# Changing an antibody against a bacterial PRC-barrel domain-containing protein

Target, a bacterial PRC-barrel domain-containing protein: MRISDLREKEVINCRDCKRLGYVCDIEFDICTGCITHIIVPGPCKIFGILGRDQEYVISCCHIKQIGPDIILVDVDAEKCLVKCE

Starting antibody Fv, numbered sequentially along each chain: VH: EVHLVESGGGLVQPGRSLRLSCAASGFTLDDLRYHWVRQAPGKGLEWVSDIRGDGGSTGYADSVKGRFTVSRDNAKNSLYLQMNSLRGEDTAIYYCAKREQIPGRPGIQVIAVWGQGTTVTVSS VL: DIQMTQSPILLSASVGDRVTITCRASQSINDELNWYQQRTNGSPRLLIYAASNLQSGVPSRFSGSGSGTDFTLTINSLQPDDEADYYCQQDLTSTGVTFGAGTRLEIK

A model of the two together, with the target as the first chain:
């Protein structure tokens, strides 16, 4: 599996049955080469307004299944929201 | 210094109302979730209510649903718990607490900052 | 509703002892369990988050372990300042959290 394949997968939270969106990035540990988190764009992106975009940062420990078209996660989505730097 | 300061506690008769305040000091109320947690005399901690920092979502324990209302006022940098139809079992110390993002651990939020509490006594 | 069963209710130990407090969830909560300390007349203080992570400023004699339904708080080399009530708290969702009934730790 290539990293670009992840961007074609929709993240679905099985805890509340909601679509979080598509993977846009990953976090990984360069020393081990292990992916540690998947990143999904947050619900609000405001251009031209003072403020910061948010993103869902989801630990790979909370991924339940990776399928051909979807990634199932088990999270509280609110706790995964982080302001972008 | 980040502090939460509760106030508004007191002695009140059953069936009456009381409003608790939680003032944020050393920071501006953020979008993370704020909680009210109470502790009856000699008892453990009991979650009561919470509110998302943007005001868009609230939660209530079954024991207080329909009687308590949580709110926030950004101009006063404060949260409120309106307690109506008070009962003896509502007698407790009421704490205000907030979630924080753990530094260096993105995507982890925990209830980490607690106030000193304000005491509510419901008695005839 | 997720119920948290905490034991023992009362624990009596001496300075230098190793003590263990347990917490059981009525359903799996993954690693989303926190431990709090509350000294007499004090507010709760976060000790351990996400089952096993030590909060900044907490002495390393505190540790946590477990996942799923069974969790443990351990205090190595008990100190006089550790006399307190201890609570576990499930944190599976950002709202509707639940605390255990508490463990009172007394120092002989």
């Amino acid at each position: 599996m290539r990293i670009s394949d992840l961007r074609e997968k929709e993240v679905i939270n099985c805890r509340d049955c909601k679509r979080l969106g598509y993977v846009c990035d990953i976090e990984f540990d360069i020393c081990t080469g292990c992916i540690t988190h998947i990143i999904v764009p947050g619900p609000c992106k405001i251009f031209g307004i003072l403020g910061r975009d948010q993103e869902y940062v989801i630990s790979c420990c909370h991924i339940k299944q990776i399928g051909p078209d979807i990634i199932l996660v088990d999270v509280d989505a609110e706790k995964c929201l982080v302001k972008c730097e | 210094e980040v502090h939460l300061v509760e106030s508004g506690g007191g002695l009140v008769q059953p069936g009456r109302s009381l409003r608790l305040s939680c003032a944020a000091s050393g920071f501006t109320l953020d979008d993370l979730r704020y909680h009210w947690v109470r502790q009856a005399p000699g008892k453990g901690l009991e979650w009561v209510s919470d509110i998302r920092g943007d005001g868009g979502s609230t939660g209530y324990a079954d024991s207080v649903k329909g009687r308590f209302t949580v709110s926030r006022d950004n101009a006063k940098n404060s949260l409120y718990l309106q307690m109506n139809s008070l009962r003896g079992e509502d007698t407790a110390i009421y704490y205000c607490a907030k979630r924080e993002q753990i530094p260096g651990r993105p995507g982890i939020q925990v209830i980490a900052v607690w106030g000193q509490g304000t005491t509510v006594t419901v008695s005839s | 509703d997720i119920q948290m069963t905490q034991s023992p209710i009362l624990l009596s130990a001496s300075v230098g002892d190793r003590v263990t407090i347990t917490c059981r969830a009525s359903q799996s909560i993954n690693d989303e369990l926190n431990w709090y300390q509350q000294r007499t007349n004090g507010s709760p203080r976060l000790l351990i988050y996400a089952a096993s992570n030590l909060q900044s400023g907490v002495p390393s004699r505190f540790s946590g372990s477990g996942s799923g339904t069974d969790f443990t708080l351990t205090i190595n080399s008990l100190q006089p300042d550790d006399e307190a009530d201890y609570y576990c708290q499930q944190d599976l969702t950002s709202t509707g959290v639940t605390f255990g009934a508490g463990t009172r730790l007394e120092i002989k």

All structures were computed, so every effect on binding is a prediction, not a measurement.

## 1. Light-chain D31N+L92Y

Light-chain Asp31 grazed target His62, while light-chain Leu92 lay against target Arg15 and held it by a backbone hydrogen bond. The modelled interaction got stronger, and this variant became the running best.

Tyr92 kept both contacts and added packing and a hydrogen bond with target Asp74, whereas Asn31 only brushed target Cys61 and His62. Tyrosine's ring and hydroxyl plausibly helped, though the changes were not tested separately.

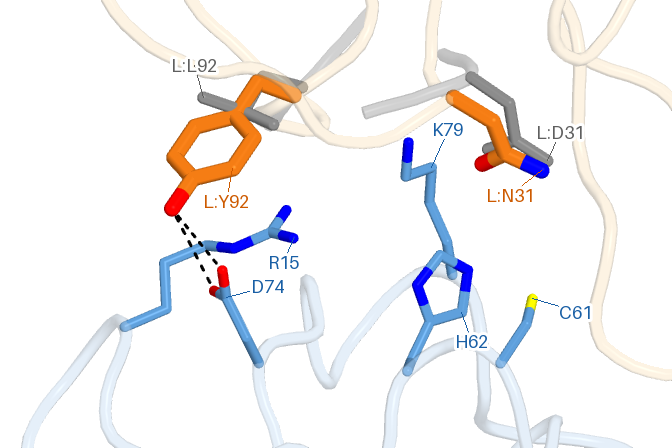
Light-chain D31N+L92Y, with old side chains gray, new ones orange, and target residues, including Arg15, His62 and Asp74, blue. Here and below, any dashes link polar atoms that lie close in one sampled model; the text follows the consensus of the predictions, so the two can differ.

## 2. Light-chain Y92Q

Light-chain Tyr92 spanned target Arg15 and Asp74. With glutamine, predicted affinity was lower, so tyrosine stayed.

Gln92 still held Arg15, but both it and light-chain Asn30 lost their hold on Asp74. A flat ring probably fitted here better than a flexible amide.

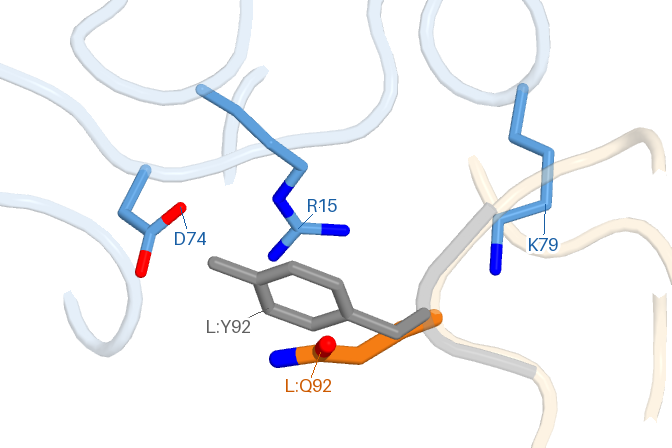
Light-chain Y92Q beside target Arg15, Asp74 and Lys79.

## 3. Light-chain N31D+T95S

Light-chain Asn31 skimmed target Cys61 and His62, and light-chain Thr95 had no lasting target contact. Predicted affinity rose, and both changes entered the running best.

The restored Asp31 hydrogen-bonded to His62, and light-chain Tyr92 gained a hydrogen bond to target Arg15. Ser95 remained unengaged. A carboxylate may suit the histidine better, although an indirect effect of Ser95 cannot be excluded.

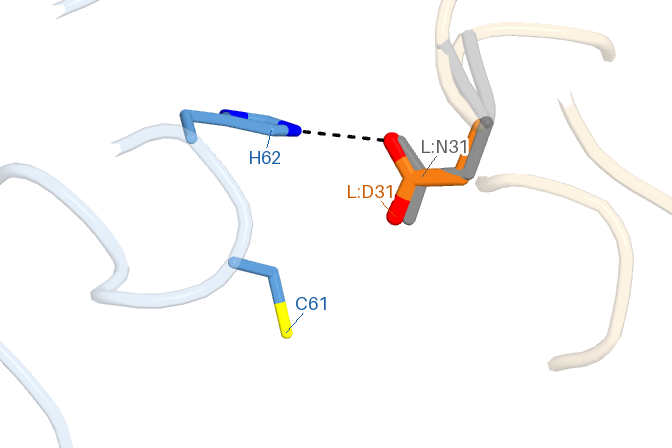
Light-chain N31D beside target Cys61 and His62.

## 4. Light-chain N30D+E32S

Light-chain Asn30 hydrogen-bonded to target Lys64 and Asp74. Light-chain Glu32 formed salt bridges with target Arg15 and Lys79 and rested on His62. The modelled interaction became far weaker, and neither change was kept.

Asp30 paired with Lys64 but sat near the similarly charged Asp74, while Ser32 lost steady contact altogether. Hydrogen bonds elsewhere also disappeared. Repulsion, the missing salt bridges or both could have been responsible.

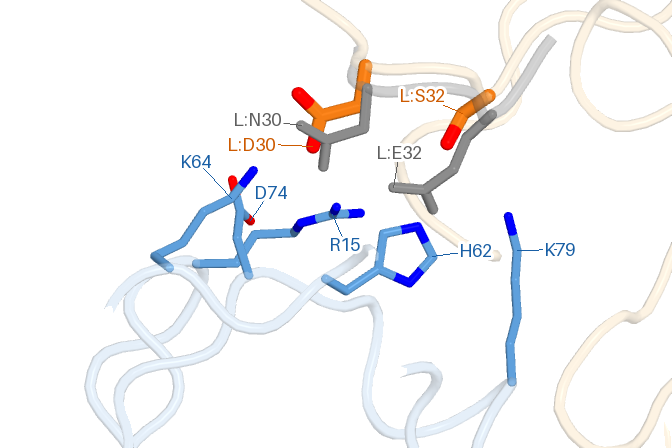
Light-chain N30D+E32S among target Arg15, His62, Lys64, Asp74 and Lys79.

## 5. Heavy-chain P106G + light-chain S94T

Heavy-chain Pro106 lightly touched target Glu27, His37, Val57 and Val82. Light-chain Ser94 hydrogen-bonded to target Asp76 and Glu78 and packed against Glu78 and Lys79. Predicted affinity was about the same, and the running best stood.

Gly106 made only glancing contacts, and Thr94 hydrogen-bonded to Asp76 but not Glu78. Target Lys79 lost its salt bridge with light-chain Glu32 but gained hydrogen bonds, so gains and losses may have cancelled.

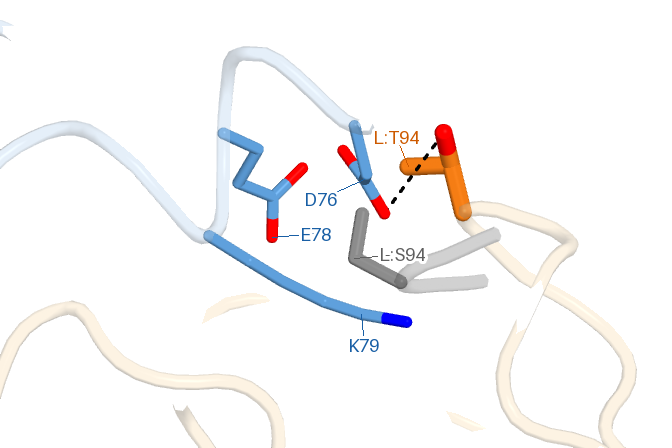
Light-chain S94T beside target Asp76, Glu78 and Lys79.

## 6. Heavy-chain D31I + light-chain T93S

Heavy-chain Asp31 just reached target Lys45, and light-chain Thr93 grazed target Arg15 and Asp76. The modelled interaction hardly changed, and the pair was dropped.

Ile31 packed against target Ile46, and Ser93 hydrogen-bonded to Asp76. The contacts did not explain why these additions brought no benefit.

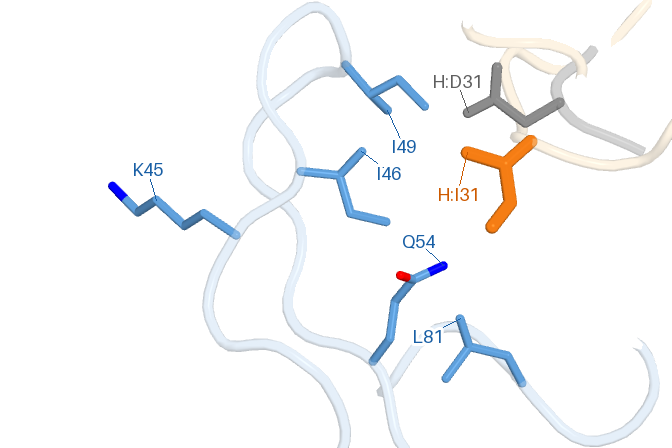
Heavy-chain D31I near target Lys45 and Ile46.

## 7. Light-chain N30I

Light-chain Asn30 made hydrogen bonds with target Lys64 and Asp74. Isoleucine gave higher predicted affinity and joined the running best.

Ile30 traded those bonds for packing against target His62 and Asp74. Surface hydrogen bonds compete with water, so covering this patch with a nonpolar side chain may have been worth more.

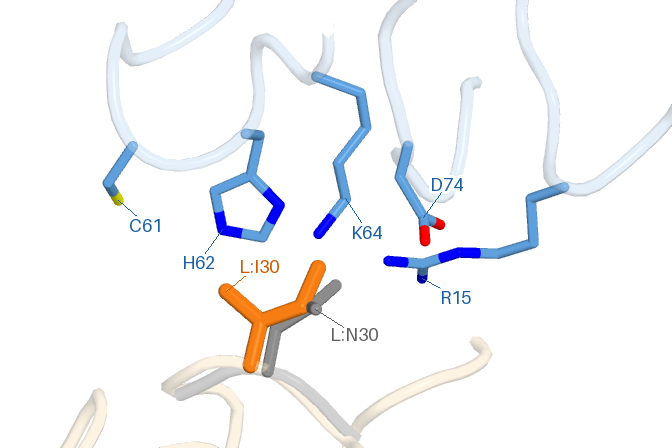
Light-chain N30I near target His62, Lys64 and Asp74.

## 8. Heavy-chain P106L

In the running best, heavy-chain Pro106 rested on target Val82. Leucine strengthened the modelled interaction and was carried forward.

Leu106 itself only brushed target His37 and Val57. However, heavy-chain Gln101 gained a hydrogen bond to the backbone of target Leu81, and heavy-chain Arg105 gained a salt bridge with target Glu55 and packing against Val82. Leucine perhaps let the CDR-H3 loop settle differently. Removing proline may not suffice, since the earlier glycine-containing variant brought no gain.

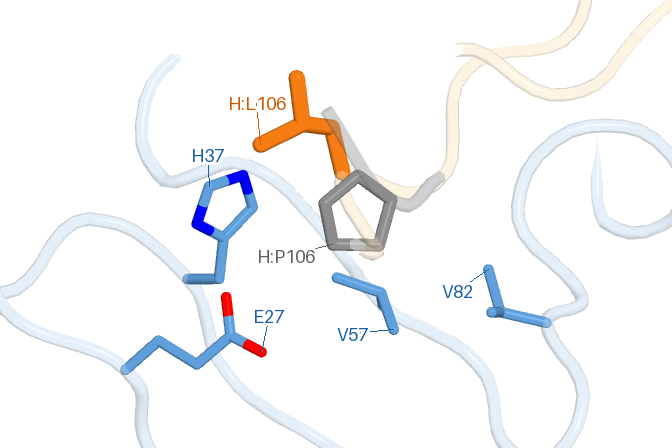
Heavy-chain P106L near target Glu27, His37, Val57 and Val82.

## 9. Heavy-chain L106D+G107A

Heavy-chain Leu106 skimmed target His37 and Val57, and heavy-chain Gly107 skimmed target Val57, Lys79, Cys80 and Val82. Predicted affinity fell, and both changes were discarded.

Ala107 packed against Val57 and Cys80, while Asp106 scarcely met His37. Heavy-chain Gln101 and Arg105 lost their hydrogen bonds to the target backbone at Leu81 and Lys83. Either the new charge or the loss of glycine's flexibility may have shifted the loop.

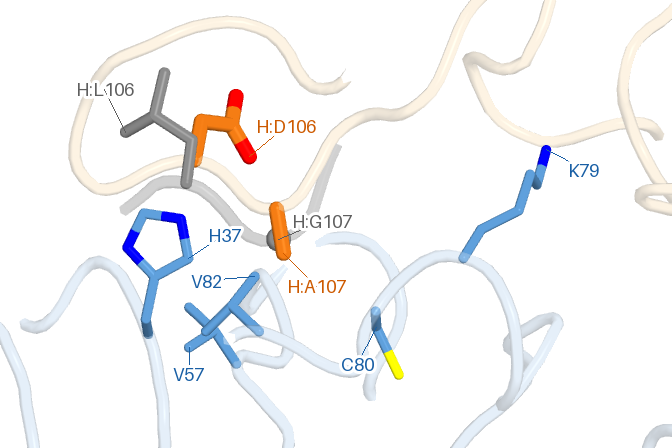
Heavy-chain L106D+G107A near target His37, Val57, Cys80 and Val82.

## 10. Heavy-chain R52Y

Heavy-chain Arg52, in CDR-H2, leaned on target Glu78. Tyrosine left predicted affinity essentially level and was not adopted.

Tyr52 packed against the same glutamate, suggesting that this position supplied bulk more than charge.

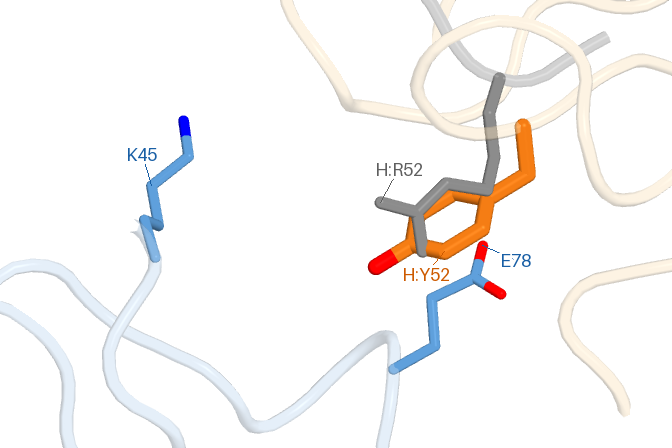
Heavy-chain R52Y beside target Lys45 and Glu78.

## 11. Heavy-chain R52F + light-chain Y92H

Heavy-chain Arg52 contacted target Glu78, while light-chain Tyr92 lay on target Arg15 and hydrogen-bonded to it and Asp74. The modelled interaction was about as strong as before, so the running best remained.

Phe52 preserved the packing, and His92 held Arg15 but not Asp74. Light-chain Glu32 and Ser94 lost some polar contacts, while heavy-chain Arg99 gained packing against target Lys79. A ring against Arg15 may have mattered more than the bond to Asp74.

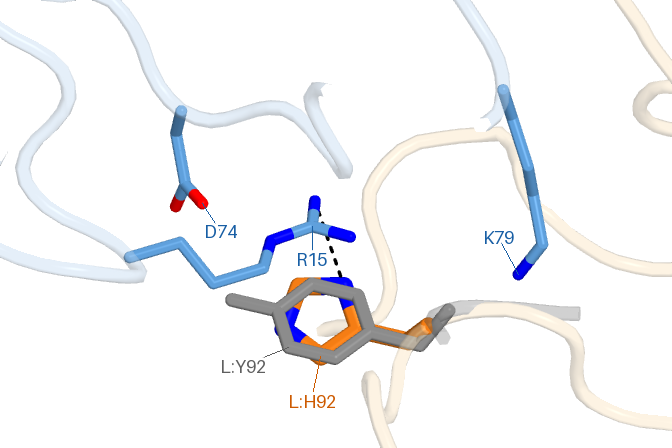
Light-chain Y92H beside target Arg15, Asp74 and Lys79.

## 12. Light-chain E32R

Light-chain Glu32 bridged the positive charges of target Arg15 and Lys79 and touched His62. Predicted affinity was far lower with arginine, and glutamate was retained.

The antibody could no longer be placed reliably on the target. Putting a positive charge beside Arg15 and Lys79 probably turned attraction into repulsion.

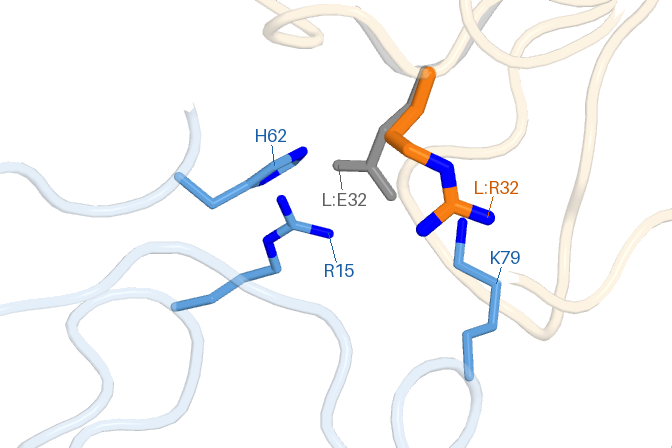
Light-chain E32R overlaid on the earlier design's pose, with target Arg15, His62 and Lys79.

## 13. Light-chain Y92D

Light-chain Tyr92 engaged target Arg15 and Asp74. Aspartate made the modelled interaction much weaker and was set aside.

No dependable binding arrangement emerged. Although aspartate can pair with arginine, here it removed the ring and probably brought a negative charge too near Asp74.

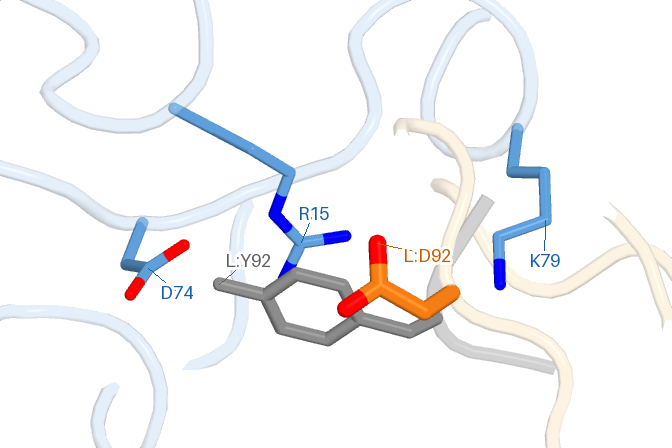
Light-chain Y92D overlaid on the earlier design's pose, with target Arg15, Asp74 and Lys79.

## 14. Heavy-chain Q101F

Heavy-chain Gln101 hydrogen-bonded to the backbone of target Leu81. Predicted affinity barely moved, so glutamine stayed.

Phe101 packed against target Leu81 and Val82, and heavy-chain Leu106 gained a backbone hydrogen bond to target His37. These contacts apparently offset the lost bond.

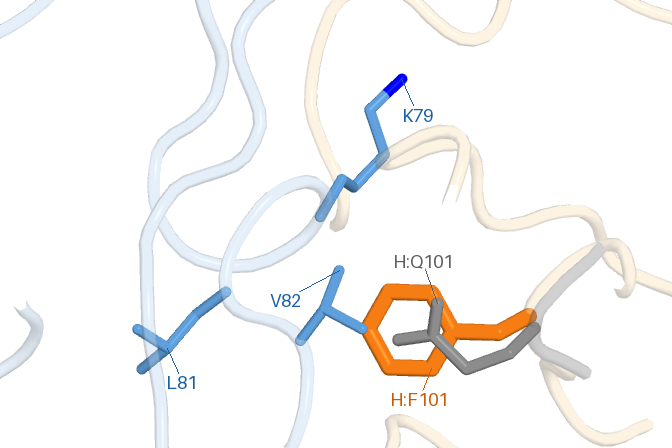
Heavy-chain Q101F near target Lys79, Leu81 and Val82.

## 15. Heavy-chain R33H

Heavy-chain Arg33 formed a salt bridge with Glu78 on a target helix. Histidine gave similar predicted affinity and was not carried forward.

His33 hydrogen-bonded to Glu78 instead, while heavy-chain Gln101 and light-chain Ser94 lost hydrogen bonds. A polar partner seemed sufficient here, though why the other losses cost so little was unclear.

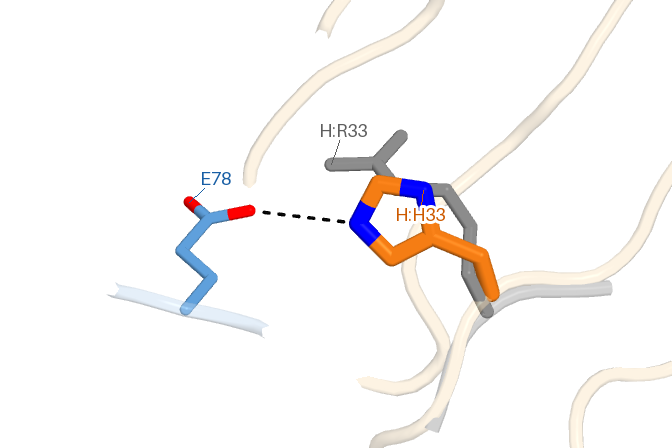
Heavy-chain R33H beside target Glu78.

## 16. Light-chain Y92W+T93P

Light-chain Tyr92 held target Arg15 and Asp74, and its neighbour Thr93 lightly touched target Arg15, Asp76 and Lys79. The modelled interaction weakened sharply, and the running best was kept.

The pose was too uncertain to assign contacts. Tryptophan may have been too bulky, or proline may have distorted CDR-L3, whose backbone bonded to the target.

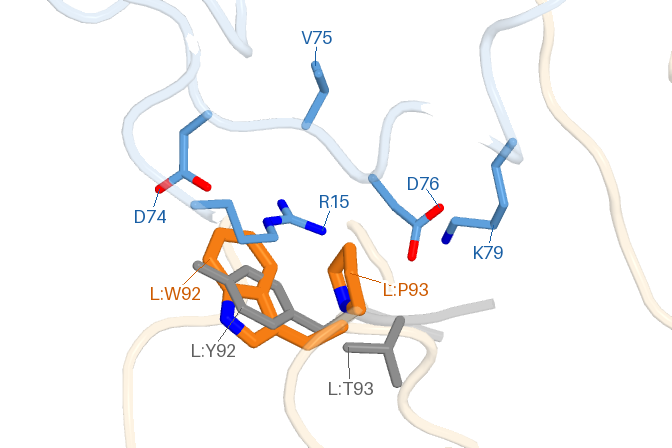
Light-chain Y92W+T93P overlaid on the earlier design's pose, with target Arg15, Asp74, Asp76 and Lys79.

## What this target wants from a binder

The best design overall was variant 8, carrying light-chain N30I+L92Y+T95S and heavy-chain P106L. Its interface was confidently modelled, and its predicted affinity was far higher than at the start.

Final sequence: VH: EVHLVESGGGLVQPGRSLRLSCAASGFTLDDLRYHWVRQAPGKGLEWVSDIRGDGGSTGYADSVKGRFTVSRDNAKNSLYLQMNSLRGEDTAIYYCAKREQIPGRLGIQVIAVWGQGTTVTVSS VL: DIQMTQSPILLSASVGDRVTITCRASQSIIDELNWYQQRTNGSPRLLIYAASNLQSGVPSRFSGSGSGTDFTLTINSLQPDDEADYYCQQDYTSSGVTFGAGTRLEIK

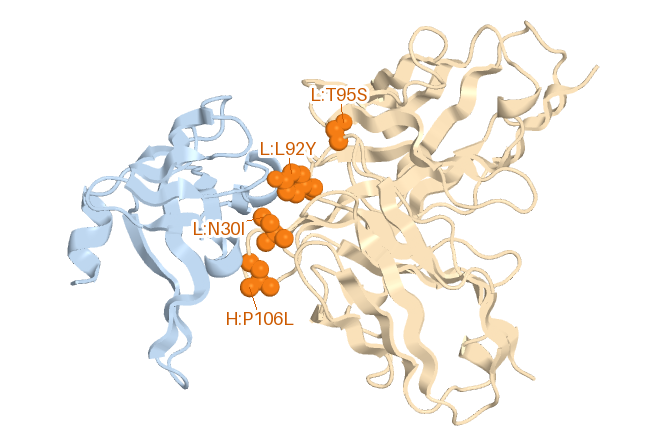
The whole final complex, with the target pale blue, the binder pale orange and side chains that differ from the start as orange spheres.

The predictions favored an acidic light-chain Glu32 facing target Arg15 and Lys79, and a moderately sized ring at light-chain 92 against Arg15, with tyrosine retained and histidine apparently tolerated. They also favored nonpolar light-chain Ile30 and, less certainly, Asp31 beside target His62. Light-chain Asp91, never varied, paired with target Lys79, while light-chain Ser94 bonded to target Asp76 and Glu78.

In the heavy chain, the models favored Leu106 beside Gly107, with Gln101 and Arg105 engaging the target strand from Leu81 to Lys83. They tolerated aromatic residues at heavy-chain 52 and 101, and histidine at 33.

The predictions argued against arginine at light-chain 32, and glutamine or aspartate at 92. They also disfavored light-chain N30D+E32S, light-chain Y92W+T93P and heavy-chain L106D+G107A, though each was tested only as a pair.